# How a Small Helical Binder Meets a Water Stress Domain

The starting design is a 94-residue minibinder that sits on its target mainly through two helices, its first and its fourth. The target is the water stress and hypersensitive response domain-containing protein from Archaeoglobus fulgidus. Structures and outcomes alike are computed, not measured: each reported effect rests on how a structure prediction model rates the interface.

Target sequence: MESVKAMWGVVTDSQTEIVALAKVRNEDVVPIVVSGYHYTIEMNGVKVADGYENSPVTVKPKSKTTLKFSLRLNNSFIREWWVTHIANGEKTKIRVAIKPTIEVGGRDVEVPVFLRESEFTTKLLS

Starting design: NKISKESYKKIKKAAEKITLLFLKSGKKSSKKIEDELYELLEEFIELLMEEFPDNKEMQKDLKEFENYVKNRESLELVFAMFIGFVIYFFVLAN

Predicted starting complex, target first:
Amino acid sequence: MESVKAMWGVVTDSQTEIVALAKVRNEDVVPIVVSGYHYTIEMNGVKVADGYENSPVTVKPKSKTTLKFSLRLNNSFIREWWVTHIANGEKTKIRVAIKPTIEVGGRDVEVPVFLRESEFTTKLLS
Amino acid sequence: NKISKESYKKIKKAAEKITLLFLKSGKKSSKKIEDELYELLEEFIELLMEEFPDNKEMQKDLKEFENYVKNRESLELVFAMFIGFVIYFFVLAN
Repeated sequence: MESVKAMWGVVTDSQTEIVALAKVRNEDVVPIVVSGYHYTIEMNGVKVADGYENSPVTVKPKSKTTLKFSLRLNNSFIREWWVTHIANGEKTKIRVAIKPTIEVGGRDVEVPVFLRESEFTTKLLS
Repeated sequence: NKISKESYKKIKKAAEKITLLFLKSGKKSSKKIEDELYELLEEFIELLMEEFPDNKEMQKDLKEFENYVKNRESLELVFAMFIGFVIYFFVLAN
């Protein structure tokens, strides 16, 4: 069972941090170690985020843990995307990809990329 | 309830004004346009604060945003925050 919440993180002149919290369950009898992750966020084809974080977390056997993903968006690309949103009839297609680095029983395990695509609209100008 | 519908319209109008002025400014911004943008952002923040009086996390985030706007922090920073609140309010929350 998995849930995701998003909240603000640190905001600077050049970057905005979005913190995503995901609840994950380890149903295995061995610990799962998430040592880091690579992420990208594209909005209307504008890559507003592309980064890597080294943030080790261990999910104990037979337990649930909340994973914290720190996603840093480039403020200038956020502005570029917003222009496309308005120009595209206030419609945005979002693509989020997160590829974690996973160790199970001390060995690296290849896992599929967490890929989420969605679309949203606004009605600011109508 | 019905108060929320009226607040929605006010918040939407404030966000519209900010968006249109920002697009109009493009790469040809002036001190006057920038001052107007900061003033509109303060109005937008105040309207959101009124809509979420019991949400302590939102109030804290809005206060931080207000401080950045009042201190005239860079437009890139404050506009990114503006976009975040627009997405939160118009897409994620009701």

How does it sit? Binder helix 4 runs over a greasy, aromatic surface, with L77 on the target's V11, T12 and D13, I83 on I78, W81 and W82, and F85 on W8. Binder helix 1 lies along the target's C-terminal loop, where K12 hydrogen-bonds to the backbone of K123 and S126. Between variants, "the incumbent" means the best design so far.

## Helix 4 over the aromatic surface

What is the net effect on binding when the incumbent is altered to give the Y68P, L77V, I83K variant?

A net loss in predicted binding, so the incumbent stays. In the incumbent, binder Y68 only grazes the target's V11, while L77 and I83 are well packed. The model no longer places the complex with confidence, so the new contacts cannot be read. Charged K83 probably suits I78, W81 and W82 poorly, but the three mutations are not separated.

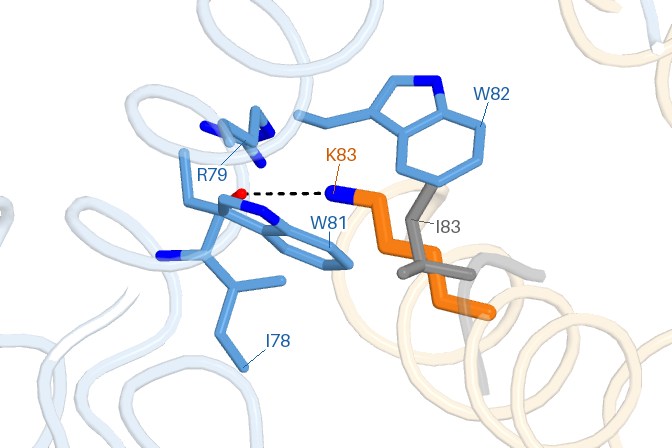
Close-up of I83K with target residues I78, R79, W81 and W82 in blue, the old side chain in gray and the new one in orange. Throughout, dashed lines are the polar contacts of just the one model drawn; some don't hold up in repeat predictions, and the text doesn't count them.

How would you classify the effect of K12S, E76D and L77W together on binding to the target: increased, decreased or unchanged?

Decreased, by prediction, and the incumbent is kept. Binder K12 holds the backbone of K123 and S126, E76 forms a salt bridge with the target's R79, and L77 covers V11, T12 and D13. No reliable arrangement emerges for the replacements. S12 is shorter and uncharged, so it may not replace lysine's reach, though any of the three could be at fault.

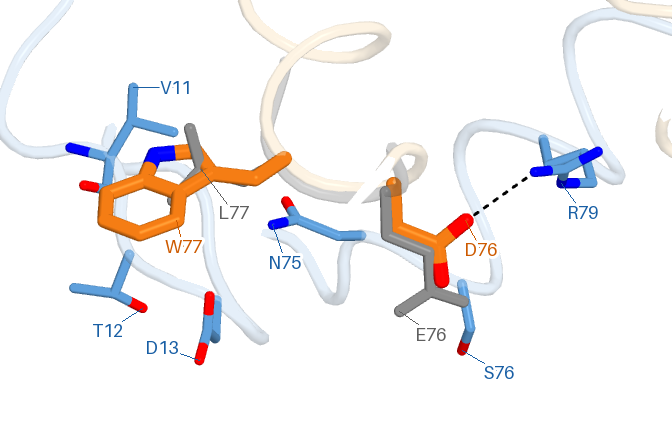
Close-up of L77W and E76D beside target residues V11, T12, D13, N75, S76 and R79.

Hypothetically, would L77V with F85Y make this binder better or worse at binding the target?

Worse, the model expects, so neither mutation is carried forward. Binder L77 packs against V11, T12 and D13, and F85 against the target's W8. The predicted pose is again too uncertain to show what replaces those contacts. Valine is smaller than leucine and may fill the space less well, but F85Y could share the blame.

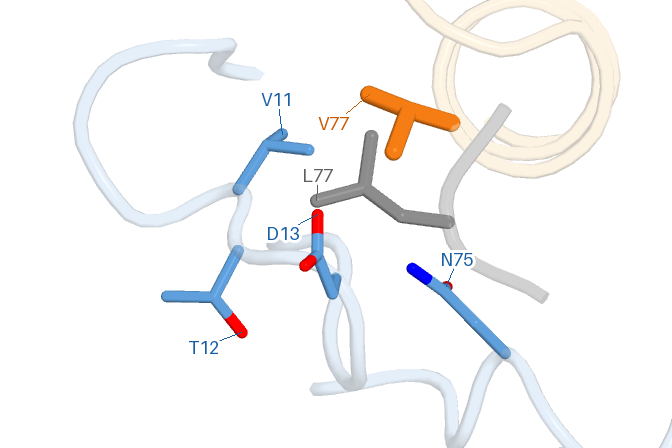
Close-up of L77V beside target residues V11, T12, D13 and N75.

Which direction does binding move with K9N and E76L?

Downward, according to the prediction, and the incumbent stands. Binder K9, on helix 1, has no steady partner on the target, whereas E76 packs on S76 and pairs its charge with R79. Leucine cannot keep that salt bridge. Whether its loss explains the result is unclear, since the new pose is unreliable and K9N came along too.

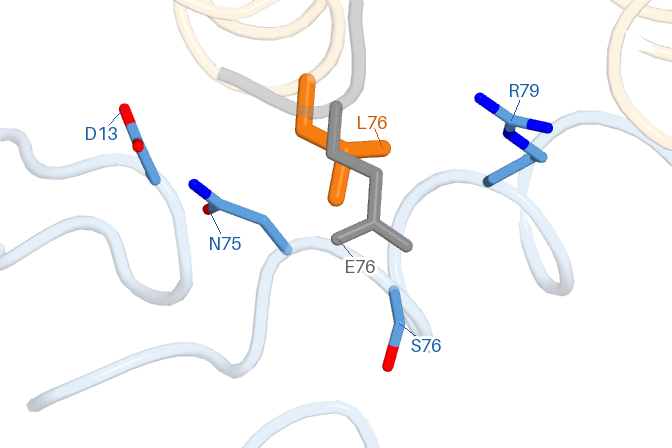
Close-up of E76L beside target residues D13, N75, S76 and R79.

Do E76Q and G84M improve complementarity at the interface with the target?

Yes, predicted binding improves, and this variant becomes the incumbent. Q76 gives up the salt bridge with R79 but hydrogen-bonds to the backbone of D13 and packs on N75 and S76. At 84, glycine barely met the target's W8; methionine packs on both W8 and V11. That added hydrophobic surface is a likely help, although the two mutations are not tested apart. Elsewhere, binder M81 loses W8 and I87 loses F120.

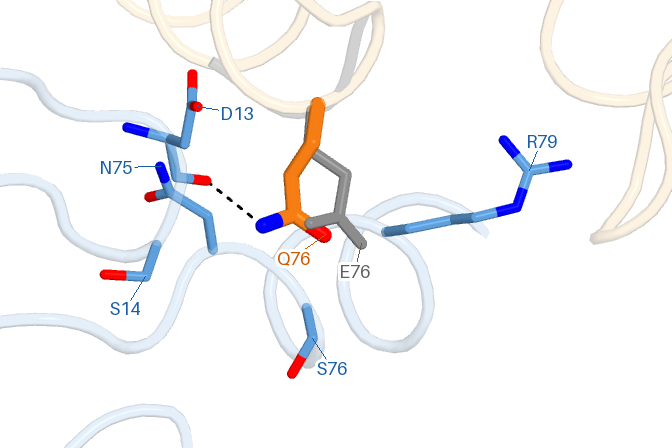
Close-up of E76Q beside target residues D13, S14, N75, S76 and R79.

## Helix 1 and helix 4 together

What is the net effect on binding when E16K and M81Y are added to the incumbent?

A net gain in predicted binding, and both mutations are carried forward. The contacts say little about why. Binder residue 16 packs on the target's L125 before and after, and residue 81 packs on V11 before and after. The one listed difference is that I87, on helix 4, packs on F120 again.

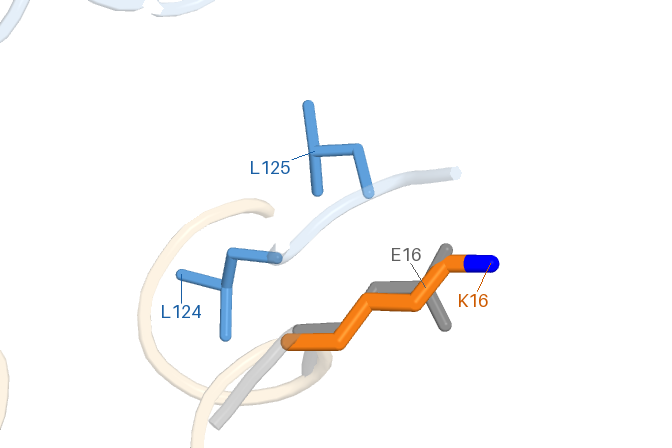
Close-up of E16K beside target residues L124 and L125.

How should Q76H with L77S be classified: does binding to the target increase, decrease or stay unchanged?

It decreases in the prediction, and the incumbent remains. H76 still packs on N75 and S76 but loses the hydrogen bond to the backbone of D13. S77 keeps D13 and gives up V11 and T12, plausibly because serine is small and polar. Binder Y68 gains a hydrogen bond to the backbone of V11 and packing on T12, which evidently does not compensate.

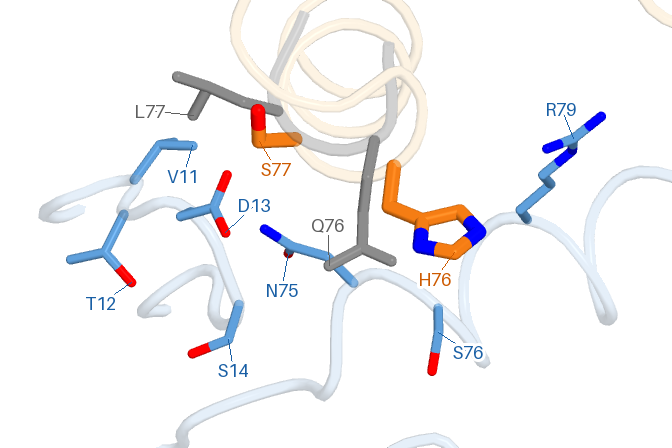
Close-up of Q76H and L77S beside target residues V11, T12, D13, S14, N75, S76 and R79.

Hypothetically, would L23W and L77A make the incumbent better or worse at binding?

Worse, by the model's estimate, so both are dropped. On helix 1, W23 still packs on the target's V83 but loses I86, and neighboring F22 lets go of R79. On helix 4, A77 makes only faint contact with V11, T12, D13 and N75, where L77 packed firmly on the first three. Alanine's small size probably contributes; the share owed to L23W is unknown.

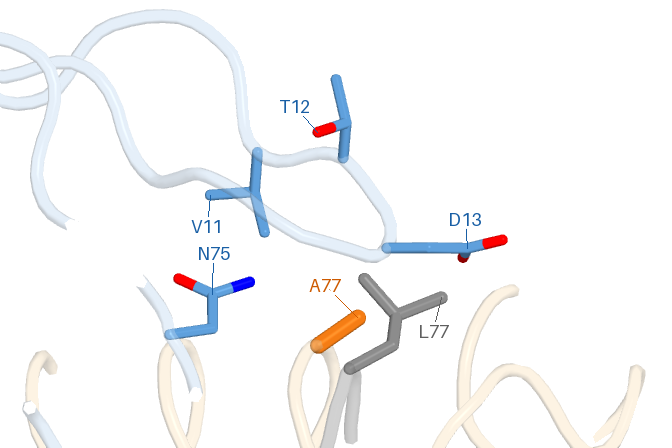
Close-up of L77A beside target residues V11, T12, D13 and N75.

Which way does binding move with I3L and M84P?

Sharply downward, in the prediction, and the incumbent is unchanged. Binder I3 lies in a loop without a steady target contact, while M84 packs on W8 from helix 4. The model cannot settle on a pose for the altered complex. Proline fits poorly within a helix, so M84P is the likelier culprit, though the pair was not split.

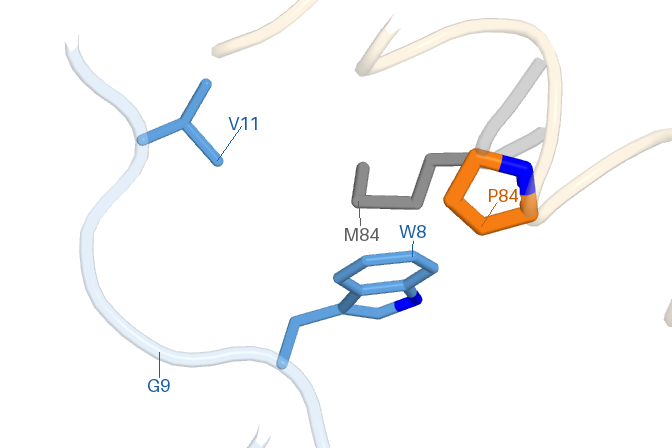
Close-up of M84P beside target residues W8, G9 and V11.

## Helix 1 along the C-terminal loop

Do A15V and K27Y improve complementarity with the target?

No, predicted binding is about the same, and the incumbent is kept. V15 packs on the target's L124, which A15 only brushed, but residue 27 finds no steady partner either way. Binder I87 also trades F120 for W81. The extra bulk at 15 appears to buy little, at least in this company.

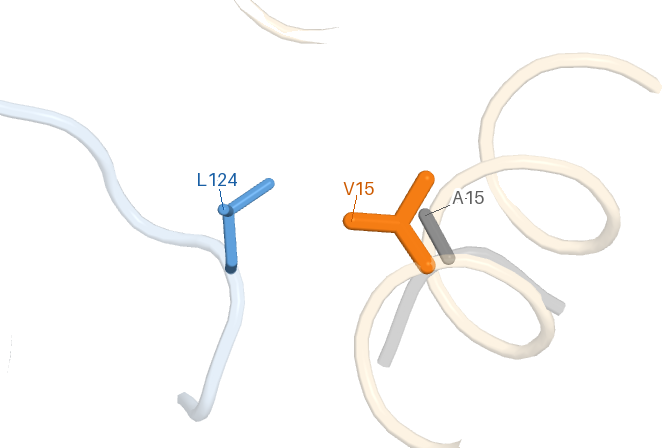
Close-up of A15V beside target residue L124.

What is the net effect on binding when K12E and F22L are introduced into the incumbent?

A large net loss in predicted binding, so neither is kept. Binder K12 hydrogen-bonds to the backbone of K123 and S126 and packs on L124; F22 packs on R79. With the mutations, the complex has no trustworthy placement. Glutamate is shorter than lysine and opposite in charge, so it may not replace those hydrogen bonds, but F22L may matter as well.

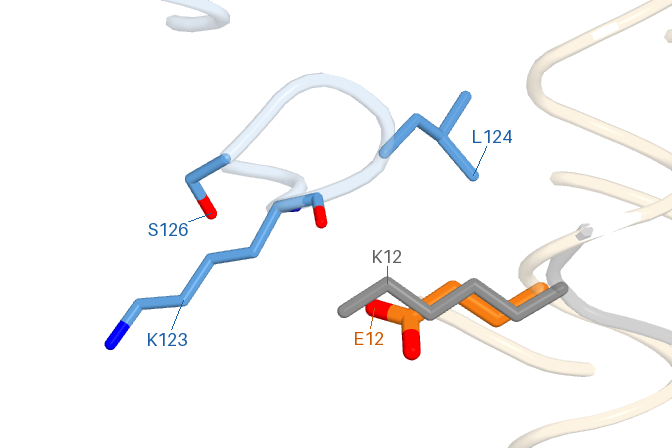
Close-up of K12E beside target residues K123, L124 and S126.

Classify T19N with Y81Q: is binding to the target increased, decreased or unchanged?

Increased, as predicted, and this variant is the new incumbent. N19 exchanges packing on W82 and I86 for a hydrogen bond to W82, and still packs on L124. Q81 keeps V11 and adds hydrogen bonds to W8 and T16. These polar contacts may account for the gain. Binder E57 also forms a salt bridge with the target's K5, so the credit stays shared.

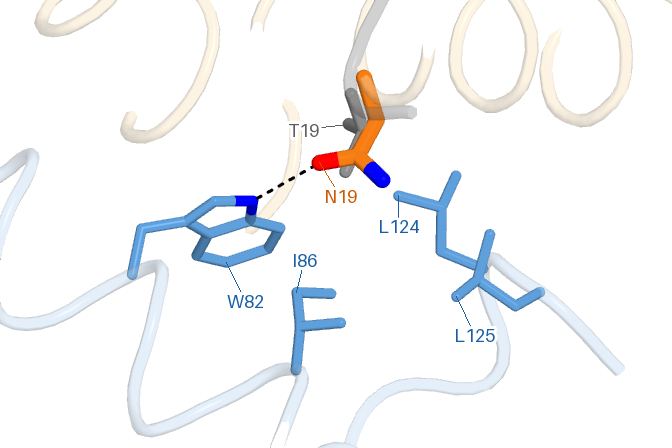
Close-up of T19N beside target residues W82, I86, L124 and L125.

## Both helices around W82

Hypothetically, would N19Y, Q81Y and I83V make this binder better or worse?

Much worse, the model predicts, and the incumbent holds. Y19 packs on W82, L124 and L125 but loses the hydrogen bond to W82. Y81 keeps V11 and loses its hydrogen bonds to W8 and T16. V83 stays on W81 and W82 without reaching I78. The lost polar contacts may explain part of the drop, but no single mutation can be blamed.

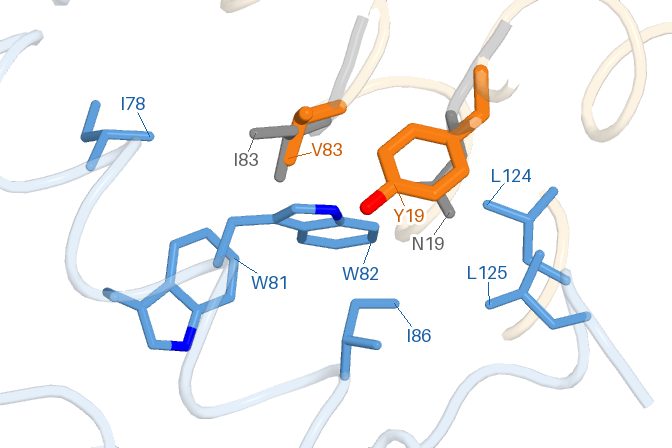
Close-up of N19Y and I83V beside target residues I78, W81, W82, I86, L124 and L125.

Which direction does binding move with A15G, Q76L and I83V?

Upward, by prediction, and all three mutations enter the incumbent. L76 loses the hydrogen bond to D13 but packs on N75, S76 and R79. V83 again gives up I78 and keeps the two tryptophans, while residue 15 still only skims L124. Leucine's added packing may help. Yet E76L accompanied a loss earlier, alongside K9N, so its value seems to depend on its surroundings.

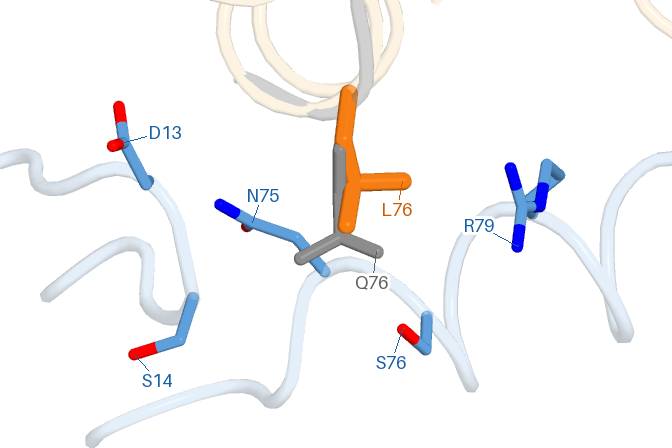
Close-up of Q76L beside target residues D13, S14, N75, S76 and R79.

Do L77Q and F90L improve the fit to the target?

No, predicted binding worsens greatly, and the incumbent stays. Q77 retains V11, T12 and D13 and even gains a hydrogen bond to the backbone of D13. L90 keeps T122 and L124 but loses K123, while binder V86 loses W82 and Y88 loses W8. Polar glutamine may sit less comfortably against V11, but the contacts do not fully explain so large a drop.

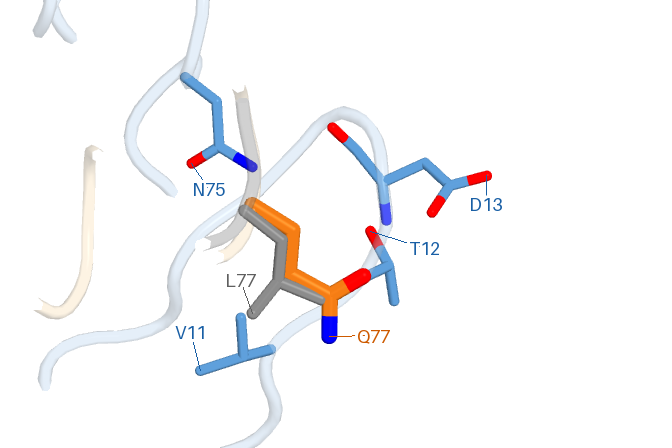
Close-up of L77Q beside target residues V11, T12, D13 and N75.

What is the net effect on binding when the incumbent takes on N19F and L76N?

A large net loss, again predicted, so both are rejected. F19 packs on W82, I86, L124 and L125 but cannot make asparagine's hydrogen bond to W82. N76 barely meets D13, N75 and R79, where L76 packed well. Smaller, polar asparagine probably gives up useful hydrophobic contact, though the two effects cannot be separated.

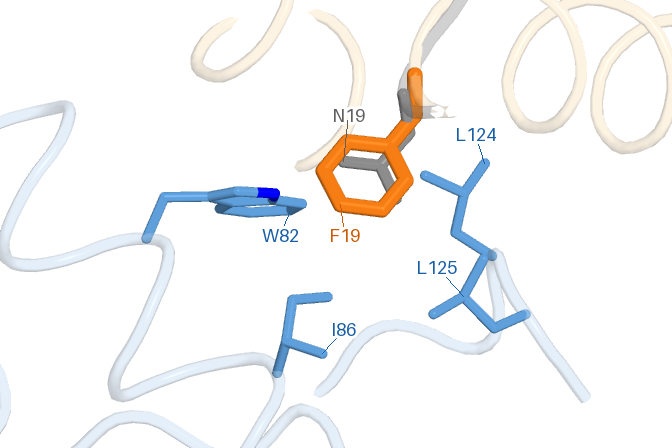
Close-up of N19F beside target residues W82, I86, L124 and L125.

The overall best is therefore the incumbent carrying E16K, T19N, M81Q, G84M, A15G, E76L and I83V relative to the start. It is predicted to bind far better than the starting design.

Final design: NKISKESYKKIKKAGKKINLLFLKSGKKSSKKIEDELYELLEEFIELLMEEFPDNKEMQKDLKEFENYVKNRESLLLVFAQFVMFVIYFFVLAN

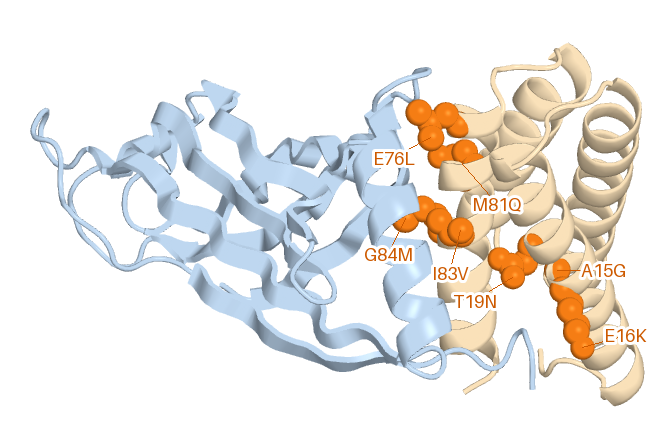
The whole final complex, with the target in pale blue, the binder in pale orange and the side chains that differ from the start as orange spheres.

## What this target wants from a binder

Which positions carry the interface? The predictions favor a hydrophobic helix 4 over the target's aromatic surface. L77 stands out: valine, tryptophan, serine, alanine and glutamine there all accompany losses, though always with other mutations. Position 83 tolerates isoleucine or valine against W81 and W82, while lysine appears only in a losing variant. Methionine at 84 suits W8; proline there is best avoided. F85 and F90 are safest left aromatic and unaltered.

Where does polarity help? The predictions favor N19 and Q81, which hydrogen-bond to the target's W82 and W8. Tyrosine or phenylalanine at 19 comes with large losses despite ample packing. K12 is worth keeping for its hold on the backbone of K123 and S126, since serine and glutamate both appear in losing variants.

What stays open? Position 76 depends on context: glutamine and leucine each join a gain, but leucine also joins a loss, as do aspartate, histidine and asparagine. Position 15 seems undemanding. Because mutations came in groups, these are leanings rather than proofs, and whether any of these designs really binds is unknown.